# Fitting a minibinder to a hookworm lectin domain

How does a small helical protein grip a surface that mixes charged side chains, greasy patches and exposed loop backbone? Each calls for different chemistry, and polar groups that give up water need partners in return. The target here is a C-type lectin domain-containing protein from *Ancylostoma ceylanicum*, and the binder has 77 residues.

Target: MILRQTAMCGTWPFLLIICFLFPANVTTINEHCQHRFSWWRRYRDSEYAVWCSSKTAEHGDAERKCRVYEGKLASIHSDEENKFVHGLVRQYARGQGYAWIGLRTRGHDWSWSDGTPFRYHHLANSQPHEPGYCVVVTRESEDWSGLRCYNSSVHAAVCKRKYNGTRGQDEK

Starting binder: MKKIKKELVKVLKKVPKPEEKIRQKLQKLLKEAKSKGGSPASIFLIEIIKIIIKMIEKSQEIMEDIMEKLLDEMEKN

In silico complex, binder last:
């Protein structure tokens, strides 16, 4: 793929001034992320990927980003799955270990956004009984933490989808 | 119109992975240029590579936003 010249970068001195002004408000993706999207990695019957950004995202934004890549925010149903997901977050979300997963409050209960039954959890300090909470995986340990869903302090998300062997051939 | 939206989504889904591969290659070139750098010419080249990487990162953000809107429109119909 050939990089395209933009209309904003016309002449040498003017190009540098405009391009310099734009980077002032954006950290590079490498500071927080190895990739914008890690691409799918298989674990058993599912595939997982990490979406990551130099900008923070609320939980709903993260859900929409997973949807762009044909997935949903990840559900986690065992210690083994939790370890796999945590390993991806440590690998792909540099410096920042927080990543959204698909757990959020619905009324007084926790619910997975992908609709799978909620039975397993790794919340460190109990469940909230209020609406408006969402869950992150932490980078320091395999524990989960509750945050307000509208709080945009998180740079990454874990996406999950069912494994489909034919997709790998289409994406090559 | 429904067919056009569906085909546009199919086309746009092909863009992100090659674009990220290019960004990764440019990151490697940037590291190599920094390890050899010190001359005014190499400093200039390093800045050009940084600009191109930032343009790609902005393109990735915009493409995701466009795809979100297209997927929303397809669900309404």
């Amino acid at each position: 793929m050939i990089l395209r010249q933009t209309a904003m970068c016309g002449t040498w001195p003017f190009l540098l001034i405009i391009c310099f002004l734009f980077p002032a408000n954006v950290t590079t993706i490498n500071e927080h992320c190895q990739h914008r999207f890690s691409w799918w990695r298989r674990y058993r019957d599912s595939e997982y990927a990490v979406w990551c950004s130099s900008k923070t995202a609320e939980h709903g934004d993260a859900e929409r980003k997973c949807r762009v890549y044909e997935g949903k925010l990840a559900s986690i149903h065992s210690d083994e799955e939790n370890k796999f997901v945590h390993g991806l977050v440590r690998q792909y979300a540099r410096g920042q270990g927080y990543a959204w997963i698909g757990l959020r409050t619905r009324g007084h209960d926790w619910s997975w956004s992908d609709g799978t039954p909620f039975r397993y959890h790794h919340l460190a300090n109990s469940q909230p009984h209020e609406p408006g909470y969402c869950v992150v995986v932490t980078r320091e340990s395999e524990d989960w933490s509750g945050l307000r869903c509208y709080n945009s302090s998180v740079h990454a998300a874990v996406c999950k989808r069912k494994y489909n062997g034919t997709r790998g051939q289409d994406e090559k | 119109m429904k067919k056009i939206k569906k085909e546009l989504v199919k086309v746009l889904k092909k863009v992100p992975k090659p674009e990220e591969k290019i960004r990764q290659k440019l990151q490697k070139l940037l590291k190599e240029a920094k390890s050899k750098g010190g001359s005014p010419a190499s400093i200039f080249l390093i800045e050009i590579i940084k600009i191109i990487i930032k343009m790609i990162e902005k393109s990735q953000e915009i493409m995701e936003d466009i795809m979100e809107k297209l997927l929303d429109e397809m669900e309404k119909n």

All structures and binding outcomes here are model predictions, not experimental measurements. Mutations are always in the binder, and each variant is compared with the running best, initially the starting design.

## E68D/L71A

What happens when two side chains on helix 2 are shortened? Glu68 forms salt bridges with target Arg64 and Lys65, while Leu71 rests against target Arg67. The pair is predicted to be severely damaging. The model cannot place this variant with confidence, so no new contacts can be read.

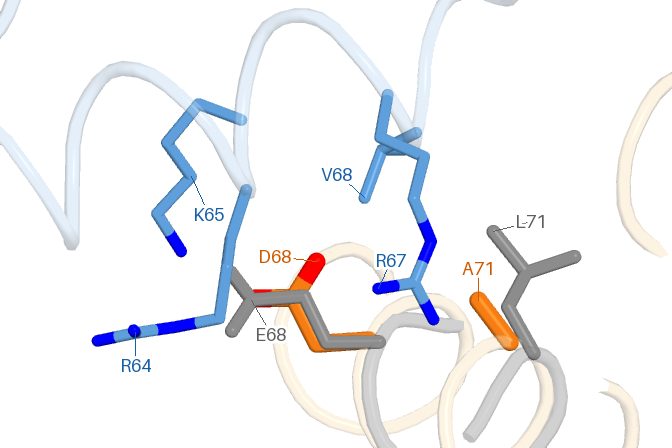
E68D/L71A laid onto the earlier pose near target Arg64, Lys65, Arg67 and Val68, with old side chains gray, new ones orange and target residues blue. Each close-up shows one of several predicted models, with close polar atoms joined by dashes; the description keeps to bonds found in a majority of the models.

## Q27W/K58N

Does an aromatic ring suit position 27 on helix 1? Gln27 hydrogen-bonds to target Asn30, and Lys58 has no lasting contact. The variant is more likely to bind, by the model, and becomes the running best. Trp27 lies against target Ile29, Glu31 and Gln34 and hydrogen-bonds to the Gln34 backbone. Asn58 stays unengaged, so the broad indole is the likelier cause.

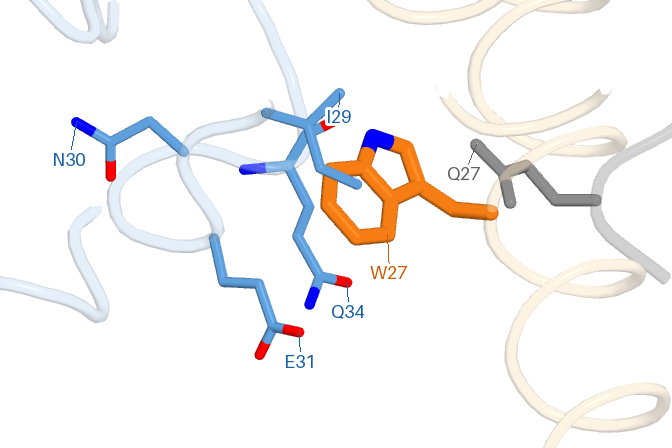
Q27W beside target Ile29, Asn30, Glu31 and Gln34.

## K13R/P16L

What of changes earlier in helix 1? Lys13 pairs with target Glu70, and Pro16 only grazes target Trp39 and Tyr69. These mutations are predicted to be advantageous and are carried forward. Arg13 keeps the salt bridge and adds a hydrogen bond to the target's Val68 backbone, while Leu16 packs against Tyr69. Either could help, as could losing a proline from a helix.

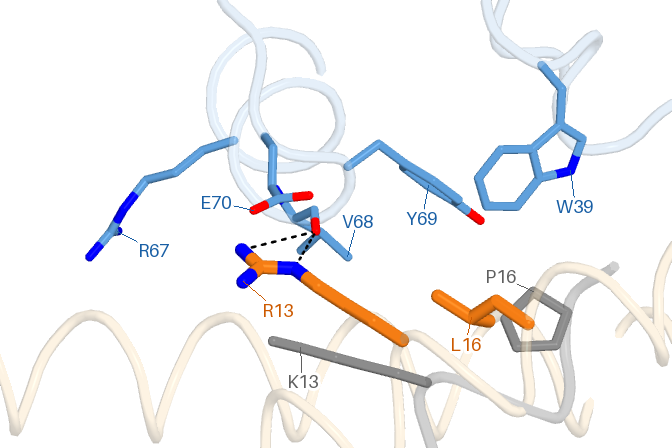
K13R/P16L with target Trp39, Arg67, Val68, Tyr69 and Glu70.

## K34R/M67V

Do swaps within a chemical class matter? Lys34 pairs with target Glu31, and Met67 touches target Val68. By the model, binding becomes more likely, making this the running best. Both new residues keep the same partners, and binder Glu64 now also touches Val68. The contacts do not clearly explain the gain.

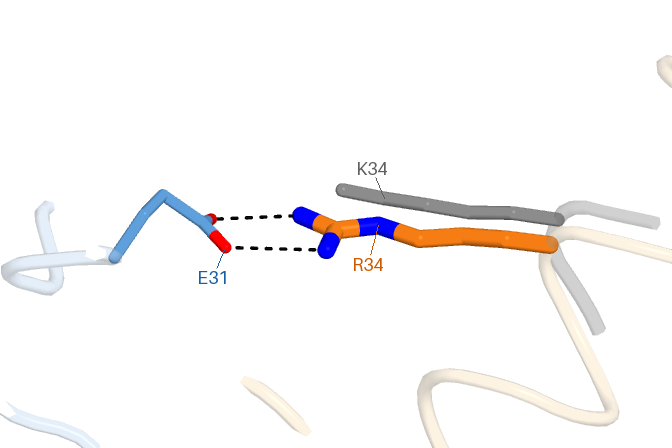
K34R beside target Glu31.

## K50F/E64Y

Can aromatics replace two charges on helix 2? Lys50 leans on target Ile29. Glu64 forms salt bridges with target Arg36 and Lys65 and hydrogen bonds with Trp51 and Tyr69. The variant is far less likely to bind, by the model. The pose shifts, with Phe50 meeting target Met8 and Tyr64 merely packing against Arg36. Losing the carboxylate's network is a plausible cause.

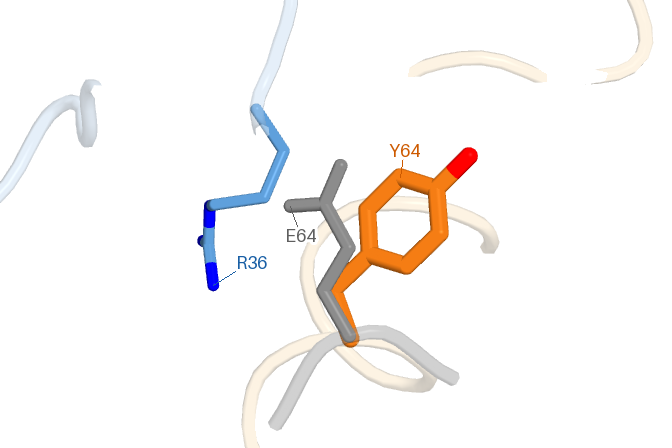
E64Y near target Arg36, with the old binder laid onto the new pose.

## L16Y/L30V

Is there room for a ring at 16? Leu16 contacts target Tyr69, and Leu30 brushes target Ile29. The combination is predicted to be damaging. Tyr16 reaches target Trp39, Val68 and Tyr69, while Val30 loses touch. The wider contact does not explain the setback, though valine's weaker helix preference might.

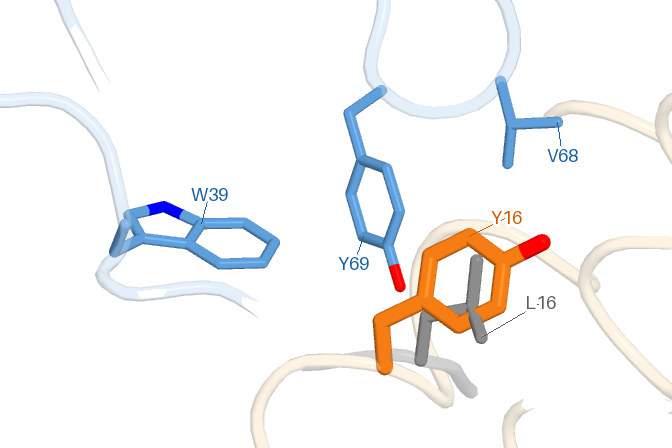
L16Y among target Trp39, Val68 and Tyr69.

## L16M/E68V

How do methionine and valine fare where Leu16 meets target Tyr69 and Glu68 pairs with target Arg64 and Lys65? Both together are predicted to be tolerated, leaving the running best unchanged. Met16 touches target Val68 and Tyr69, and the binder's new valine only packs against Arg64. The salt bridges from 68 seem dispensable, unless methionine compensates.

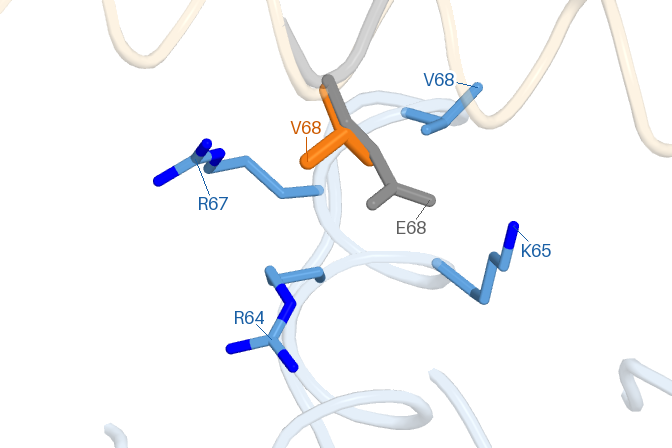
E68V facing target Arg64, Lys65, Arg67 and Val68.

## I53L/D65K

What does a charge reversal do? Binder Asp65 pairs with target Lys65, and Ile53 touches target Ile29. Predicted binding is about the same, and the variant is not kept. Leu53 preserves the packing, while the new lysine scarcely meets the target. A new salt bridge from binder Glu57 to target Arg36 may offset the lost one.

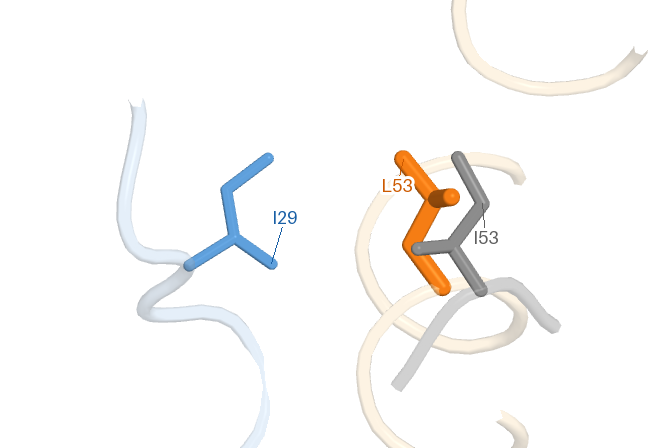
I53L against target Ile29.

## E20N/K50Q

Can neutral amides stand in for charges? Glu20 lies along target His35, Arg36 and Trp39 and hydrogen-bonds to the Arg36 backbone, while Lys50 touches target Ile29. The model finds this variant less likely to bind. Gln50 keeps its contact, but Asn20 bonds to the target's Ser38 backbone instead, and binder Arg23 and Gln24 lose their bonds to Gln34. The shorter residue probably disturbs helix 1's fit along this loop.

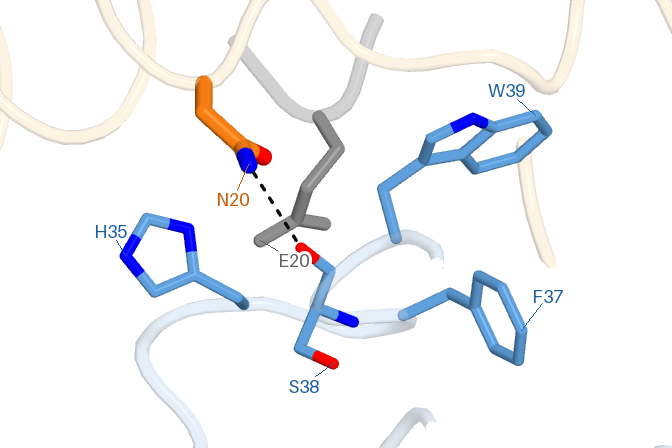
E20N near target His35, Phe37, Ser38 and Trp39, with the old binder laid onto the new pose.

## K31Q/E64I

What if Lys31, close to the like charge of target Arg94, is neutralized while Glu64, bonded to four target side chains, turns hydrophobic? The result is predicted to be heavily damaging. Gln31 has no stable partner, and Ile64 only packs against target Lys65 and Val68. Any relief from repulsion appears outweighed by the lost polar bonds.

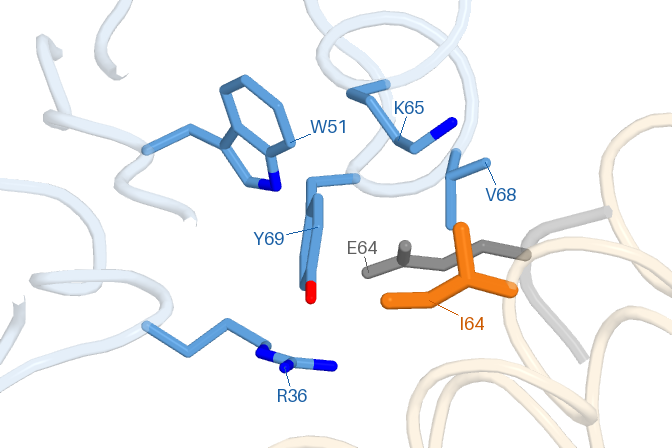
E64I among target Arg36, Trp51, Lys65, Val68 and Tyr69.

## L16M/E68D

How does aspartate at 68 fare alongside methionine at 16? Glu68 again starts with target Arg64 and Lys65, and Leu16 with Tyr69. The model predicts a tolerated change, and the running best stands. Asp68 pairs with target Arg64 and Arg67, and Met16 touches Trp39, Val68 and Tyr69. This casts suspicion on L71A in the first variant, although the backgrounds differ.

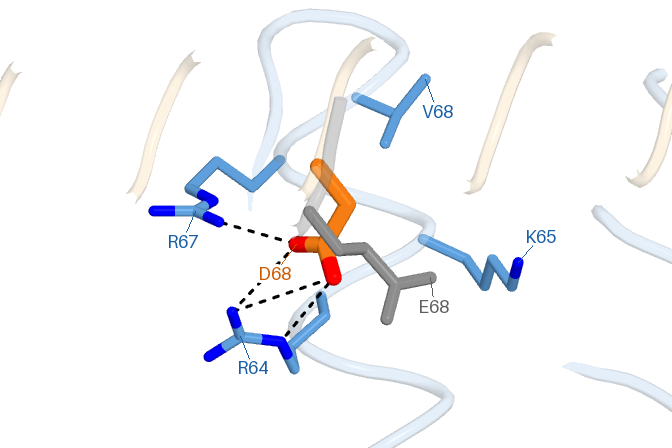
E68D facing target Arg64, Lys65, Arg67 and Val68.

## R23L/E64Q

What follows when Arg23 becomes leucine and Glu64 its amide? Arg23 hydrogen-bonds to the backbone of target Cys33 and Gln34, and Glu64 bridges target Arg36 and Lys65. Binding is less likely, by the model. Leu23 hardly reaches the loop, while Gln64 loses both salt bridges but keeps hydrogen bonds to target Trp51 and Tyr69. Those may soften the loss relative to tyrosine or isoleucine.

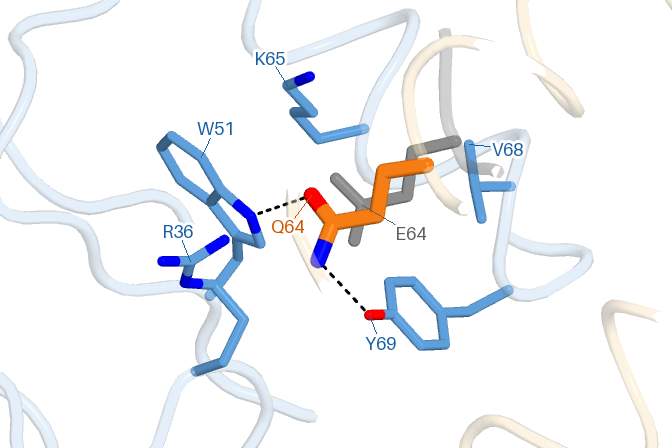
E64Q among target Arg36, Trp51, Lys65, Val68 and Tyr69.

## E20N/W27Y

How do asparagine and tyrosine compare with Glu20 and Trp27, which bond to the backbone of target Arg36 and Gln34 respectively? They are predicted to be damaging. Asn20 bonds to the Arg36 and Phe37 backbone but loses its packing, and Tyr27 packs as tryptophan does but lacks the hydrogen bond. Either loss could matter.

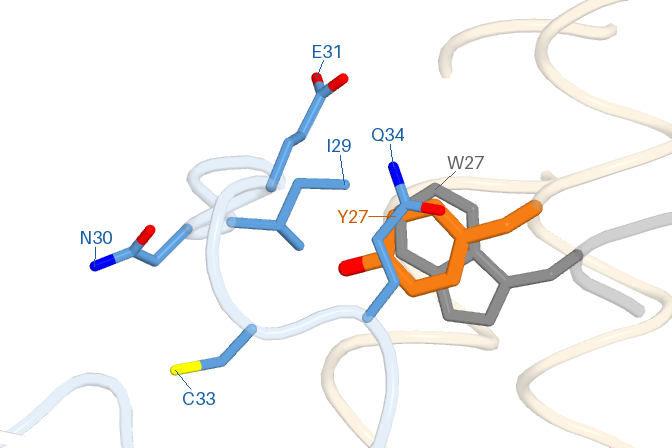
W27Y beside target Ile29, Asn30, Glu31, Cys33 and Gln34.

## E64M/E68L

Can long hydrophobic side chains replace Glu64 and Glu68, which between them pair with target Arg36, Arg64 and Lys65? By the model, the variant is much less likely to bind. Met64 touches target Val68 and Tyr69, and Leu68 touches Arg64 and Val68, all without polar bonds. Since valine at 68 is tolerated in an earlier variant, position 64 is the stronger suspect.

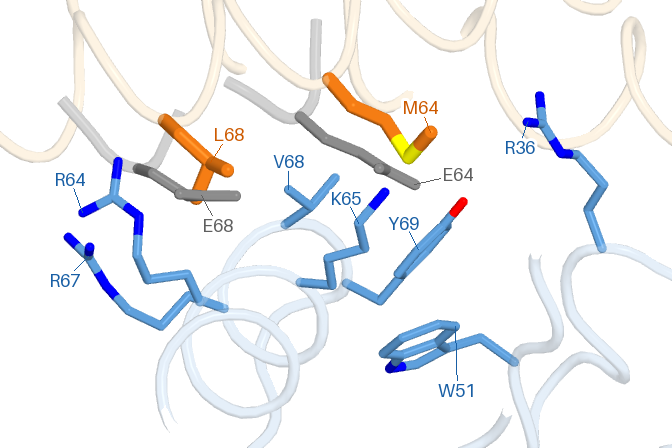
E64M/E68L with target Arg36, Trp51, Arg64, Lys65, Arg67, Val68 and Tyr69.

## I51Y/D65H

What do rings bring where Ile51 touches target Phe22 and Thr27, and Asp65 pairs with target Lys65? The exchange is predicted to be tolerated and is not retained. Tyr51 keeps only Phe22, and His65 barely reaches the lysine. Binder Glu57 again picks up target Arg36, perhaps compensating.

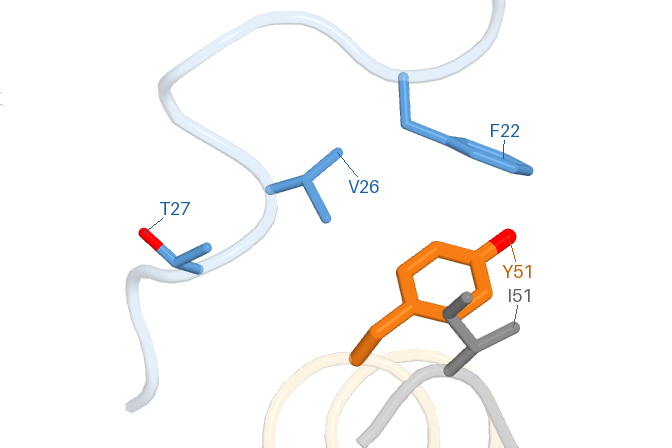
I51Y near target Phe22, Val26 and Thr27.

## The design with K13R/P16L/Q27W/K34R/K58N/M67V

This is the best design overall. It is far more likely to bind than the start, by the model, and its predicted interface is confident.

Final binder: MKKIKKELVKVLRKVLKPEEKIRQKLWKLLKEARSKGGSPASIFLIEIIKIIIKMIENSQEIMEDIVEKLLDEMEKN

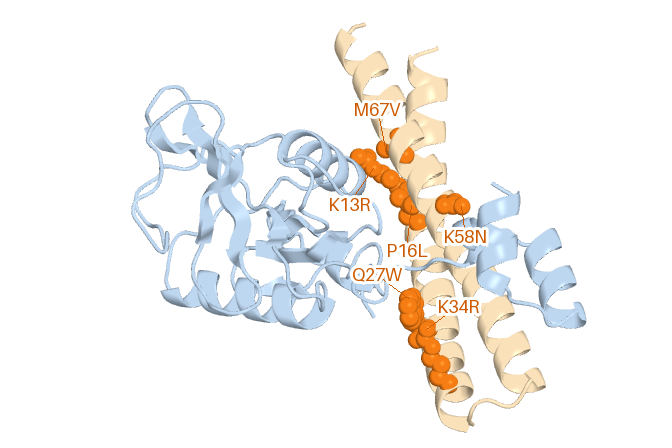
The final complex, with the target pale blue, the binder pale orange and side chains that differ from the start as orange spheres.

## What does this target want?

The predictions most clearly favor glutamate at binder position 64, where one carboxylate serves target Arg36, Lys65, Trp51 and Tyr69. Every variant replacing it fares worse, though each carries a second mutation.

Along helix 1, they favor side chains that reach the backbone of the target loop from Cys33 to Arg36: Glu20, Arg23, Gln24 and a broad Trp27. Arginines at 13 and 34 suit target Glu70 and Glu31, and leucine or methionine at 16 suits Tyr69.

Binder positions 51, 53, 65 and 68 appear more permissive. The model argues against removing the charge at 64, shortening Glu20 and, more tentatively, trimming Leu71 or combining tyrosine at 16 with valine at 30.